The binder covers a loop and the adjoining helix of an ACB domain-containing protein from flowering plants (Mesangiospermae). This surface mixes hydrophobic methionine and phenylalanine side chains with positively charged arginine and lysine. All structures and binding effects described here come from computer models, not from measurements.

Target sequence: MGLKEEFEEHAEKAKTLPENTSNENKLILYGLYKQATVGPVNTARPGMFNMKDRAKWDAWKAVEGKSKDEAMSDYITKVKQLLEEAAAN

Starting antibody Fv: VH: QVQLVQSGAEVKKPGSSVKVSCKASGGTFDLAVISWVRQAPGQGLEWMGGIMTIGGEANYAQKFQGRVTITADESTSTAYMELSSLRSEDTAVYYCARATEFYNEIRGRWTPAMDIWGQGTTVTVSS VL: QSALTQPASVSASPGQSITISCTGTSSEVRNLDYVSWYQQHPGKAPKLLIFDVSTRASGVSHRFSGSKSGNTASLTISGLQAEDEADYYCSSLAARDTLVFGTGTKVTVL

Predicted structure:
Amino acid sequence: MGLKEEFEEHAEKAKTLPENTSNENKLILYGLYKQATVGPVNTARPGMFNMKDRAKWDAWKAVEGKSKDEAMSDYITKVKQLLEEAAAN
Amino acid sequence: QVQLVQSGAEVKKPGSSVKVSCKASGGTFDLAVISWVRQAPGQGLEWMGGIMTIGGEANYAQKFQGRVTITADESTSTAYMELSSLRSEDTAVYYCARATEFYNEIRGRWTPAMDIWGQGTTVTVSS
Amino acid sequence: QSALTQPASVSASPGQSITISCTGTSSEVRNLDYVSWYQQHPGKAPKLLIFDVSTRASGVSHRFSGSKSGNTASLTISGLQAEDEADYYCSSLAARDTLVFGTGTKVTVL
Repeated sequence: MGLKEEFEEHAEKAKTLPENTSNENKLILYGLYKQATVGPVNTARPGMFNMKDRAKWDAWKAVEGKSKDEAMSDYITKVKQLLEEAAAN
Repeated sequence: QVQLVQSGAEVKKPGSSVKVSCKASGGTFDLAVISWVRQAPGQGLEWMGGIMTIGGEANYAQKFQGRVTITADESTSTAYMELSSLRSEDTAVYYCARATEFYNEIRGRWTPAMDIWGQGTTVTVSS
Repeated sequence: QSALTQPASVSASPGQSITISCTGTSSEVRNLDYVSWYQQHPGKAPKLLIFDVSTRASGVSHRFSGSKSGNTASLTISGLQAEDEADYYCSSLAARDTLVFGTGTKVTVL
């Protein structure tokens, strides 16, 4: 299975994460997903009071130094980790 | 139910600094902006600045830029406001307030609002 | 030079309606973006009444309503009651990452 196919498989699996998955972990996944699919941030930073959008953008910005392939690999790893943690609980 | 509990009243001399704390009780900050708002005796509300609880970046009203520092400690759900080079005009009640996002069903968007306020901290600056 | 201007005071008798204006006068607040309204009784912290121009906060009486037209937002209190005697503040997001309060309005119930 190629990296992109495994990435897409784990993007589908991520939908099964519990709703109580922490905001920090949801943001990590979001940032890696955007870096993997779009590349570096390409929009203006949302204002502080648009909290959800700014947090998402900042999470995306935080990984802008990664290549798309690095972001795909890190995303896969993070989804596996979170699914294992959810199953153990 | 989350409450914001602030540190007690302070009496300060001109030229000194004051640091006021604001702790979430009965919960955590969550994704929010913690704002600091002051009110001098007989005067209106004045927004000083705020900090996002995730990311920790503070933003300030221009009037206070350079004199105020806002920080947050996510592990203790506590925010701080430090005002330096105090003057008699800084005599006021200082509030913290938590802004979160609420869904506006009519407009179909997430909307910020300061729905939870601390009890206020009186700071008196006298010589 | 407040960027959001409100009348200093408004008064009416019980049962009447009043309207408080909030006018954006600077470029940062002229759009009146995400207007909120707060009630403050003496010695108390402010309480959120209305957010996003017209949406009532949880537990707030339907006697409070909000609207906006052009660079002016309005809070209307219908069926005025004694407990409505308080100070009222509007707020708006300003340019970038800031927020501004209006000048405040004292409501007196006659």

Residues are numbered sequentially along each chain, not by an antibody scheme. At the start, target Met48, Phe49 and Met51 meet a largely nonpolar surface that includes heavy-chain Leu31, Val33 and Trp47 and light-chain Leu93 and Leu99. Heavy-chain Glu57 and light-chain Asp97 form salt bridges with target Arg45 and Arg54, respectively. Each variant is built from and compared with the best design so far, the incumbent.

## Variant 1

What does heavy-chain A32Y/A99W/W110Y do to the starting design?

Result: The predicted effect is negative. Trp99 lies against target Phe49 as alanine did, and Tyr32 still only grazes target Met51. Tyr110 loses the tryptophan's packing on target Lys52, while heavy-chain Leu31 and Val33 also lose some packing. The added bulk may disturb the existing fit.

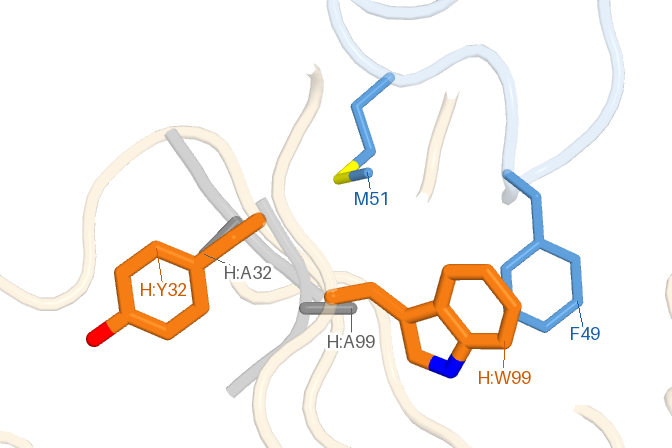
Heavy-chain A99W/A32Y near target Phe49 and Met51, with old side chains gray, new ones orange and target residues blue. Here and below, any dashes link polar atoms that lie close in one sampled model; the text follows the consensus of the predictions, so the two can differ.

## Variant 2

How does heavy-chain G50S/M52F/E57D, in CDR-H2, affect binding?

Result: This variant is predicted to bind more tightly and becomes the incumbent. The shorter Asp57 pairs with both target Arg45 and Arg54, where glutamate paired only with Arg45. Phe52 trades target Met48 for Met51 while staying against Arg54 and Ala55, and Ser50 makes little contact. The new interactions plausibly outweigh packing lost by heavy-chain Trp47, Asn59 and Ala99.

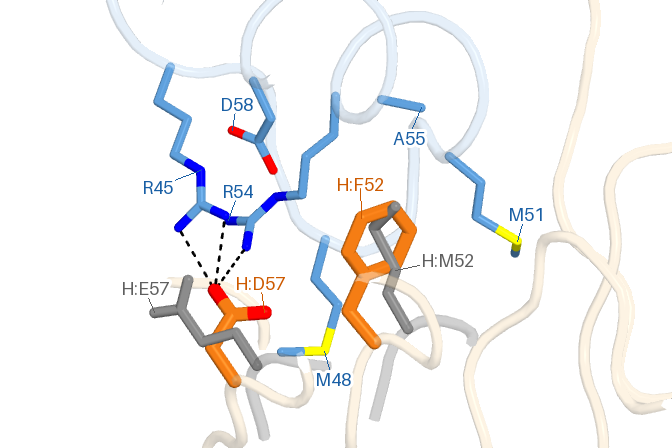
Heavy-chain M52F/E57D with target Arg45, Met48, Met51, Arg54 and Ala55.

## Variant 3

What follows from heavy-chain L31G/V33M/D57K?

Result: There is a large predicted loss. No reliable bound structure emerges, so only the old contacts offer clues. Glycine removes the side chain that rested on target Met51, Lys52 and Ala55, and methionine may crowd the valine's site. Lysine puts a positive charge where aspartate paired with the target arginines, which probably repels them.

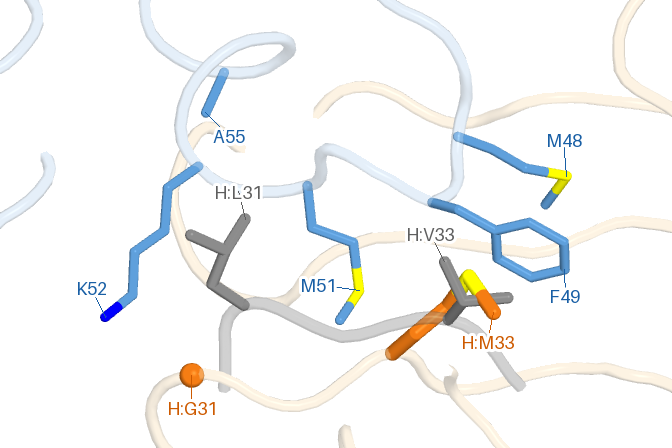
Heavy-chain V33M/L31G with target Met48, Phe49, Met51, Lys52 and Ala55.

## Variant 4

Does heavy-chain S50D/F52G/D57E help or hurt?

Result: It is predicted to destabilize the complex greatly, and its placement on the target is uncertain. Gly52 lacks the ring that covered target Met51, Arg54 and Ala55, while Asp50 may bury a charge beside target Met48 and Phe49. Glu57 formed a salt bridge in the starting design, making it a less likely main cause.

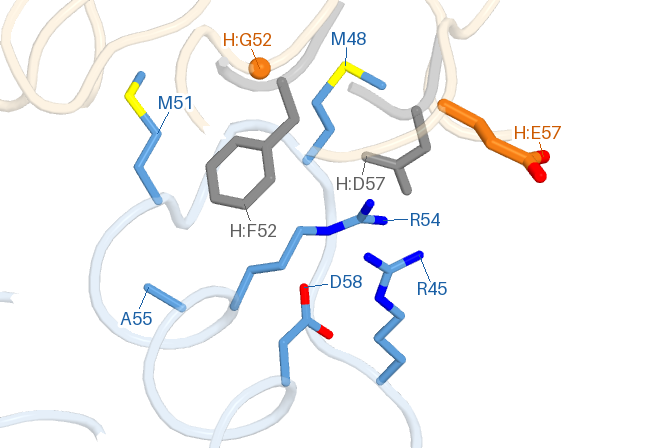
Heavy-chain D57E/F52G, laid onto the incumbent's pose, near target Arg45, Met51 and Arg54.

## Variant 5

What happens when heavy-chain S50A joins light-chain Y34K/D97G?

Result: The variant is predicted to bind more weakly. Light-chain Gly97 gives up the aspartate's salt bridge to target Arg54, its hydrogen bond to the Met48 backbone and its packing on Gly47 and Met48. The other mutated positions remain peripheral, so this is the likeliest explanation. Packing regained by heavy-chain Trp47 and Asn59 apparently does not compensate.

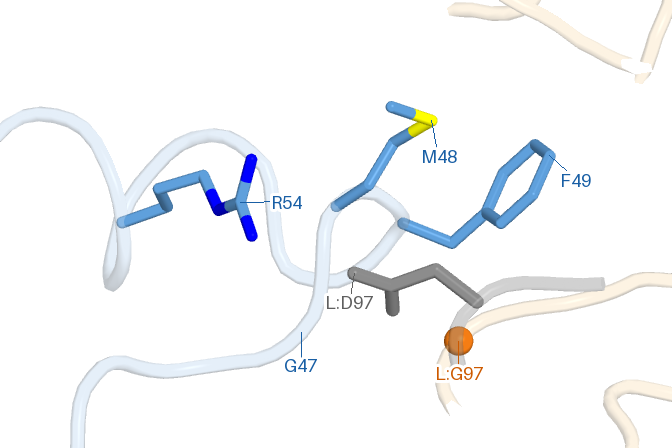
Light-chain D97G with target Gly47, Met48, Phe49 and Arg54.

## Variant 6

How does heavy-chain S50K/A58S/E101S fare?

Result: The predicted effect is strongly negative, with no dependable model of the complex. Glu101 lay along target Asn50, Met51 and Lys52 and hydrogen-bonded to the backbone of Met51 and Lys52, a reach serine probably lacks. Lys50 may also force a long, charged side chain against the hydrophobic target loop. Ala58 had little contact to lose.

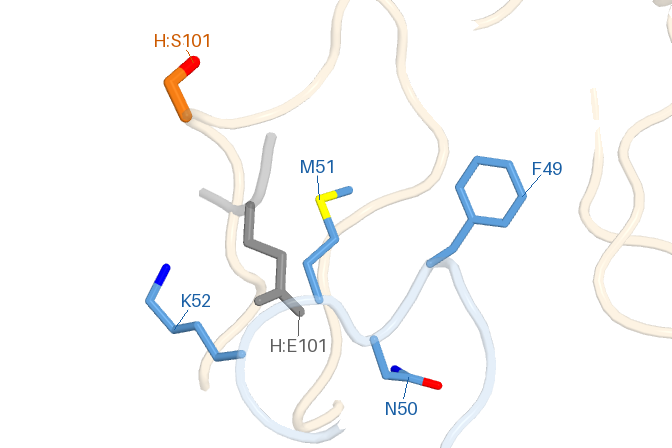
Heavy-chain E101S, overlaid on the incumbent's pose, with target Asn50, Met51 and Lys52.

## Variant 7

What is the effect of heavy-chain D57S/A58D with light-chain Y34H?

Result: These mutations are predicted to weaken binding greatly. The new contacts are uncertain, but neutral Ser57 cannot keep the salt bridges to target Arg45 and Arg54. An acid one position along seems to be no substitute. Light-chain Tyr34 only brushed target Asn50.

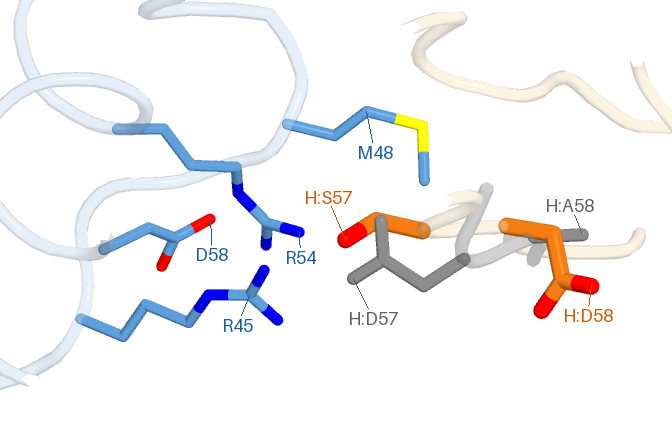
Heavy-chain D57S/A58D, placed in the incumbent's pose, near target Arg45, Met48 and Arg54.

## Variant 8

Where does heavy-chain D30G/S50G/I54L lead?

Result: It brings a predicted gain and becomes the incumbent. Leu54 packs against target Ala55, where isoleucine made no lasting contact, perhaps because leucine branches farther from the backbone. With glycine restored at position 50, heavy-chain Trp47 settles on target Met48 and Phe49, and heavy-chain Asn59 on Met48. Position 30 has no steady contact before or after. The individual contributions cannot be separated.

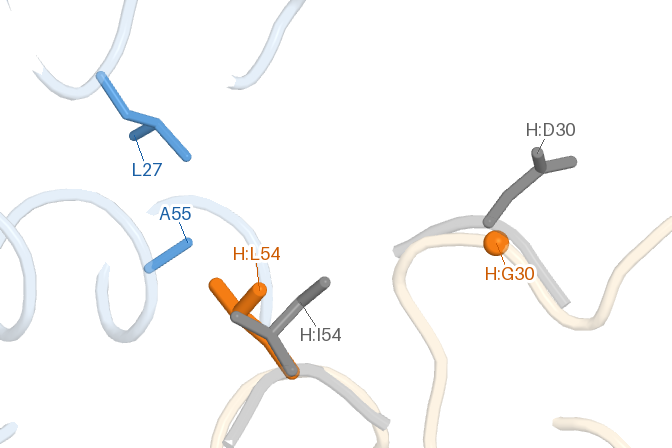
Heavy-chain I54L/D30G with target Leu27 and Ala55.

## Variant 9

How does the complex respond to heavy-chain G50Y/L54I/W110Y?

Result: The variant is predicted to bind far more weakly and cannot be placed with confidence. Tyrosine at position 50 may overfill the space beside target Met48. The other mutations replace Leu54 and Trp110, which packed on target Ala55 and Lys52, with residues that made little contact in earlier designs.

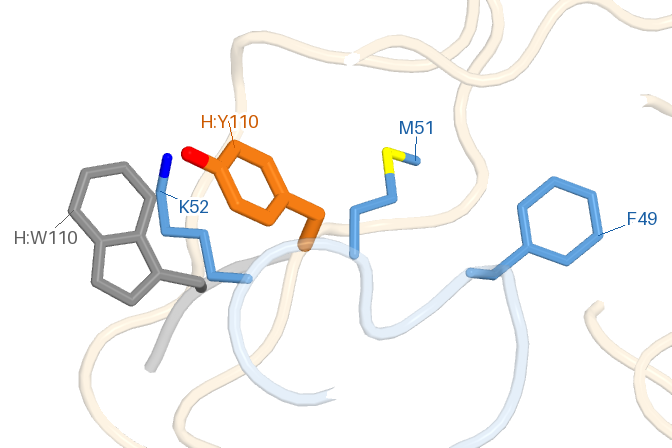
Heavy-chain W110Y, laid onto the incumbent's pose, with target Phe49, Met51 and Lys52.

## Variant 10

What comes of pairing heavy-chain A32F with light-chain Y34L/L93F?

Result: The combination is predicted to destabilize the complex. Light-chain Phe93 meets target Phe49 as leucine did, heavy-chain Phe32 stays marginal, and light-chain Leu34 loses a faint contact with target Asn50. Heavy-chain Asp57 also loses its salt bridge to target Arg54, suggesting a shifted fit with no new partners in return.

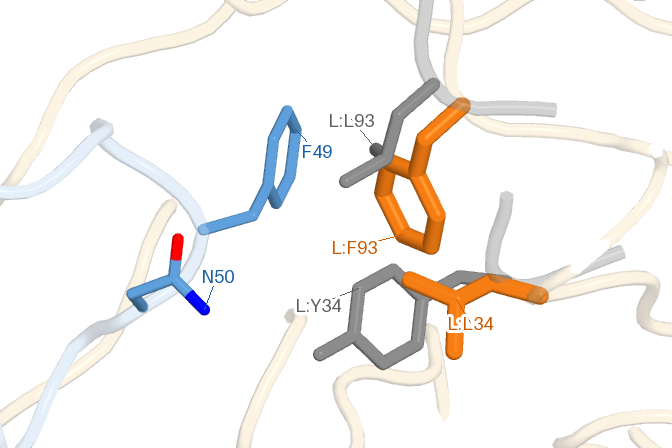
Light-chain L93F/Y34L with target Phe49 and Asn50.

## Variant 11

What do heavy-chain L31F/S35F and light-chain L99W do together?

Result: The predicted loss is large. Phe31 reaches target Asn23 and Leu27 but leaves Met51. Phe35 now presses on target Phe49, which Trp99 contacts as leucine did. Meanwhile, heavy-chain Trp47 loses its packing on target Met48 and Phe49, and heavy-chain Glu101 on target Lys52. The larger rings appear to displace existing contacts.

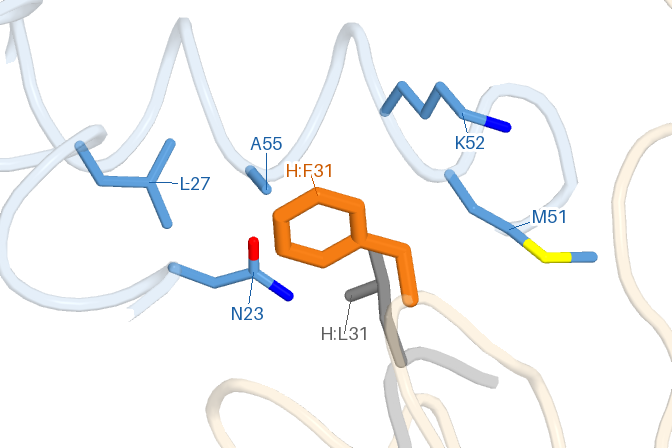
Heavy-chain L31F with target Asn23, Leu27, Met51, Lys52 and Ala55.

## Variant 12

How does heavy-chain F52P/L54E with light-chain T98V compare?

Result: It is predicted to weaken binding. Proline loses the ring's packing on target Met51 and Arg54, Glu54 leaves target Ala55, and Val98 drops a slight contact with target Phe49. Heavy-chain Asp57 also loses its salt bridges, so CDR-H2 may depend on its hydrophobic residues to position that acid.

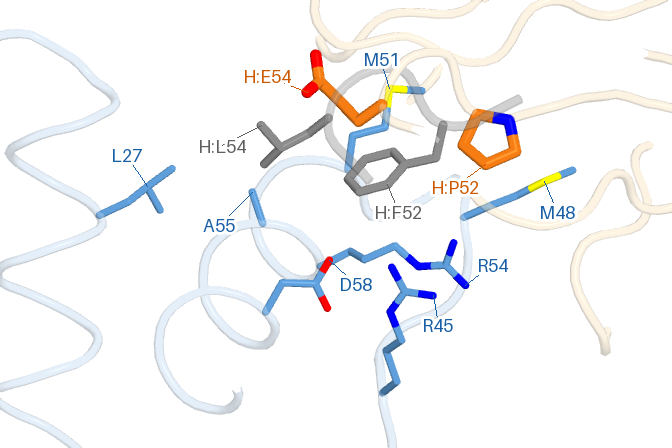
Heavy-chain F52P/L54E with target Arg45, Met51, Arg54 and Ala55.

## Variant 13

Does heavy-chain A99L/T100S with light-chain R96E change the balance?

Result: The predicted effect is negative. Heavy-chain Leu99 gains packing on target Phe49 and Met51, but light-chain Leu99 loses its own on Phe49, and heavy-chain Glu101 on target Lys52. Position 100 stays peripheral. Glu96 gives up the arginine's hydrogen bond to the target Arg45 backbone, and heavy-chain Asp57 now sits near target Asp58, a likely repulsion.

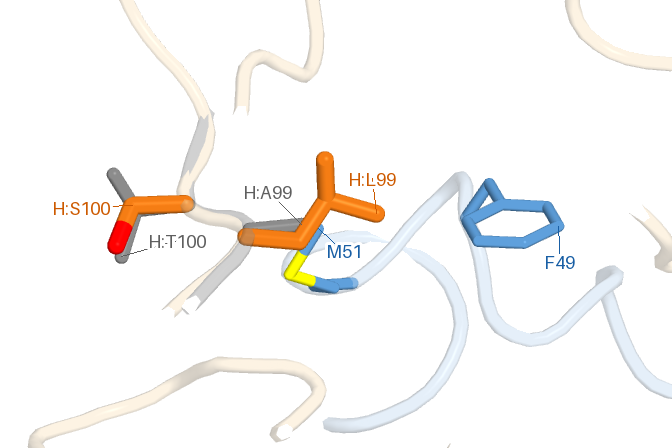
Heavy-chain A99L/T100S with target Phe49 and Met51.

## Variant 14

What does heavy-chain N59M/E101W/P112I bring?

Result: Binding is predicted to be much weaker, and the bound arrangement is unresolved. Tryptophan cannot accept hydrogen bonds from the target backbone as the Glu101 carboxylate can. Replacing Asn59 and Pro112 may also disturb their packing on target Met48 and Phe49, respectively.

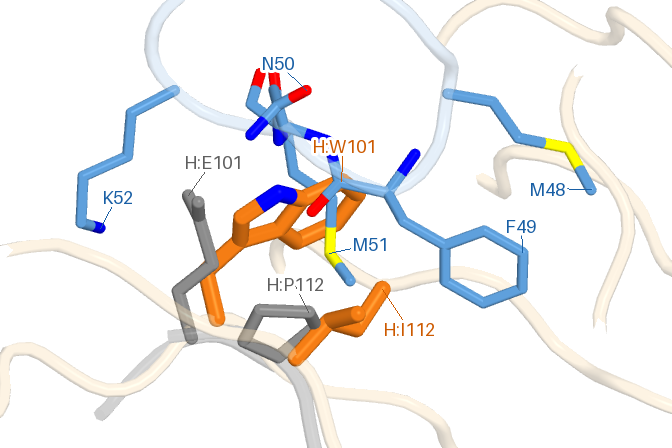
Heavy-chain E101W/P112I, overlaid on the incumbent's pose, with target Met48 through Lys52.

## Variant 15

How does heavy-chain S35A/F52Y/E101Y turn out?

Result: This is a large predicted loss, with no trustworthy picture of the new contacts. The carboxylate that held the backbone of target Met51 and Lys52 is again missing, a plausible cause. The hydroxyl added at position 52 and the one removed at position 35, near target Phe49, may also contribute.

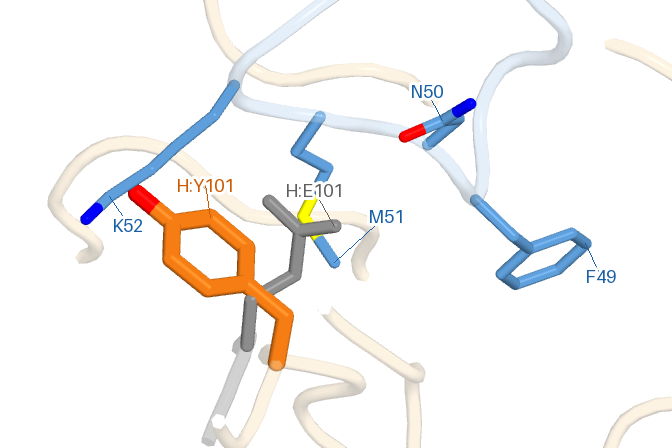
Heavy-chain E101Y with target Phe49, Asn50, Met51 and Lys52.

## Variant 16

What happens with heavy-chain S35I/L54E and light-chain D97K?

Result: Together they are predicted to destabilize the complex severely. Lys97 loses the aspartate's hydrogen bond to target Met48 and salt bridge to Arg54, and Glu54 gives up packing on target Ala55. Ile35 gains contact with target Phe49, but heavy-chain Trp47 loses its packing, as it did alongside Phe35, which suggests crowding.

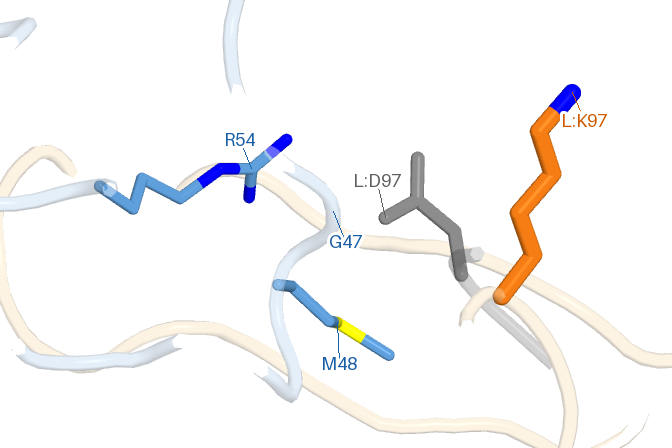
Light-chain D97K with target Gly47, Met48 and Arg54.

## What this target wants

Variant 8 is the best design overall, carrying heavy-chain D30G/M52F/I54L/E57D relative to the start. It is predicted to bind far more tightly than the starting design, with moderate confidence in the modelled interface.

Final sequence: VH: QVQLVQSGAEVKKPGSSVKVSCKASGGTFGLAVISWVRQAPGQGLEWMGGIFTLGGDANYAQKFQGRVTITADESTSTAYMELSSLRSEDTAVYYCARATEFYNEIRGRWTPAMDIWGQGTTVTVSS VL: QSALTQPASVSASPGQSITISCTGTSSEVRNLDYVSWYQQHPGKAPKLLIFDVSTRASGVSHRFSGSKSGNTASLTISGLQAEDEADYYCSSLAARDTLVFGTGTKVTVL

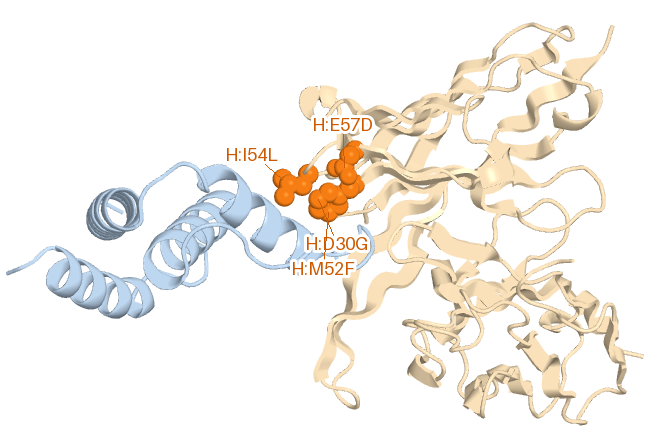
The final complex, with the target pale blue, the binder pale orange and side chains that differ from the start as orange spheres.

The predictions favor a close hydrophobic fit around target Met48, Phe49 and Met51, supplied by heavy-chain Leu31, Val33, Trp47 and Pro112 and light-chain Leu93 and Leu99. Against the target helix, they favor heavy-chain Phe52, Leu54 and Trp110.

They also favor well-placed acids: heavy-chain Asp57 for target Arg45 and Arg54, light-chain Asp97 for target Arg54 and the Met48 backbone, and heavy-chain Glu101 for the backbone of target Met51 and Lys52. Light-chain Arg96 adds a hydrogen bond to the target Arg45 backbone.

The predictions argue against removing or reversing those acids, putting bulk or charge at heavy-chain position 50, making heavy-chain position 54 acidic, or enlarging the residues around target Phe49, such as heavy-chain Ser35 and Ala99. Because every variant combines mutations, these preferences for individual positions remain inferences.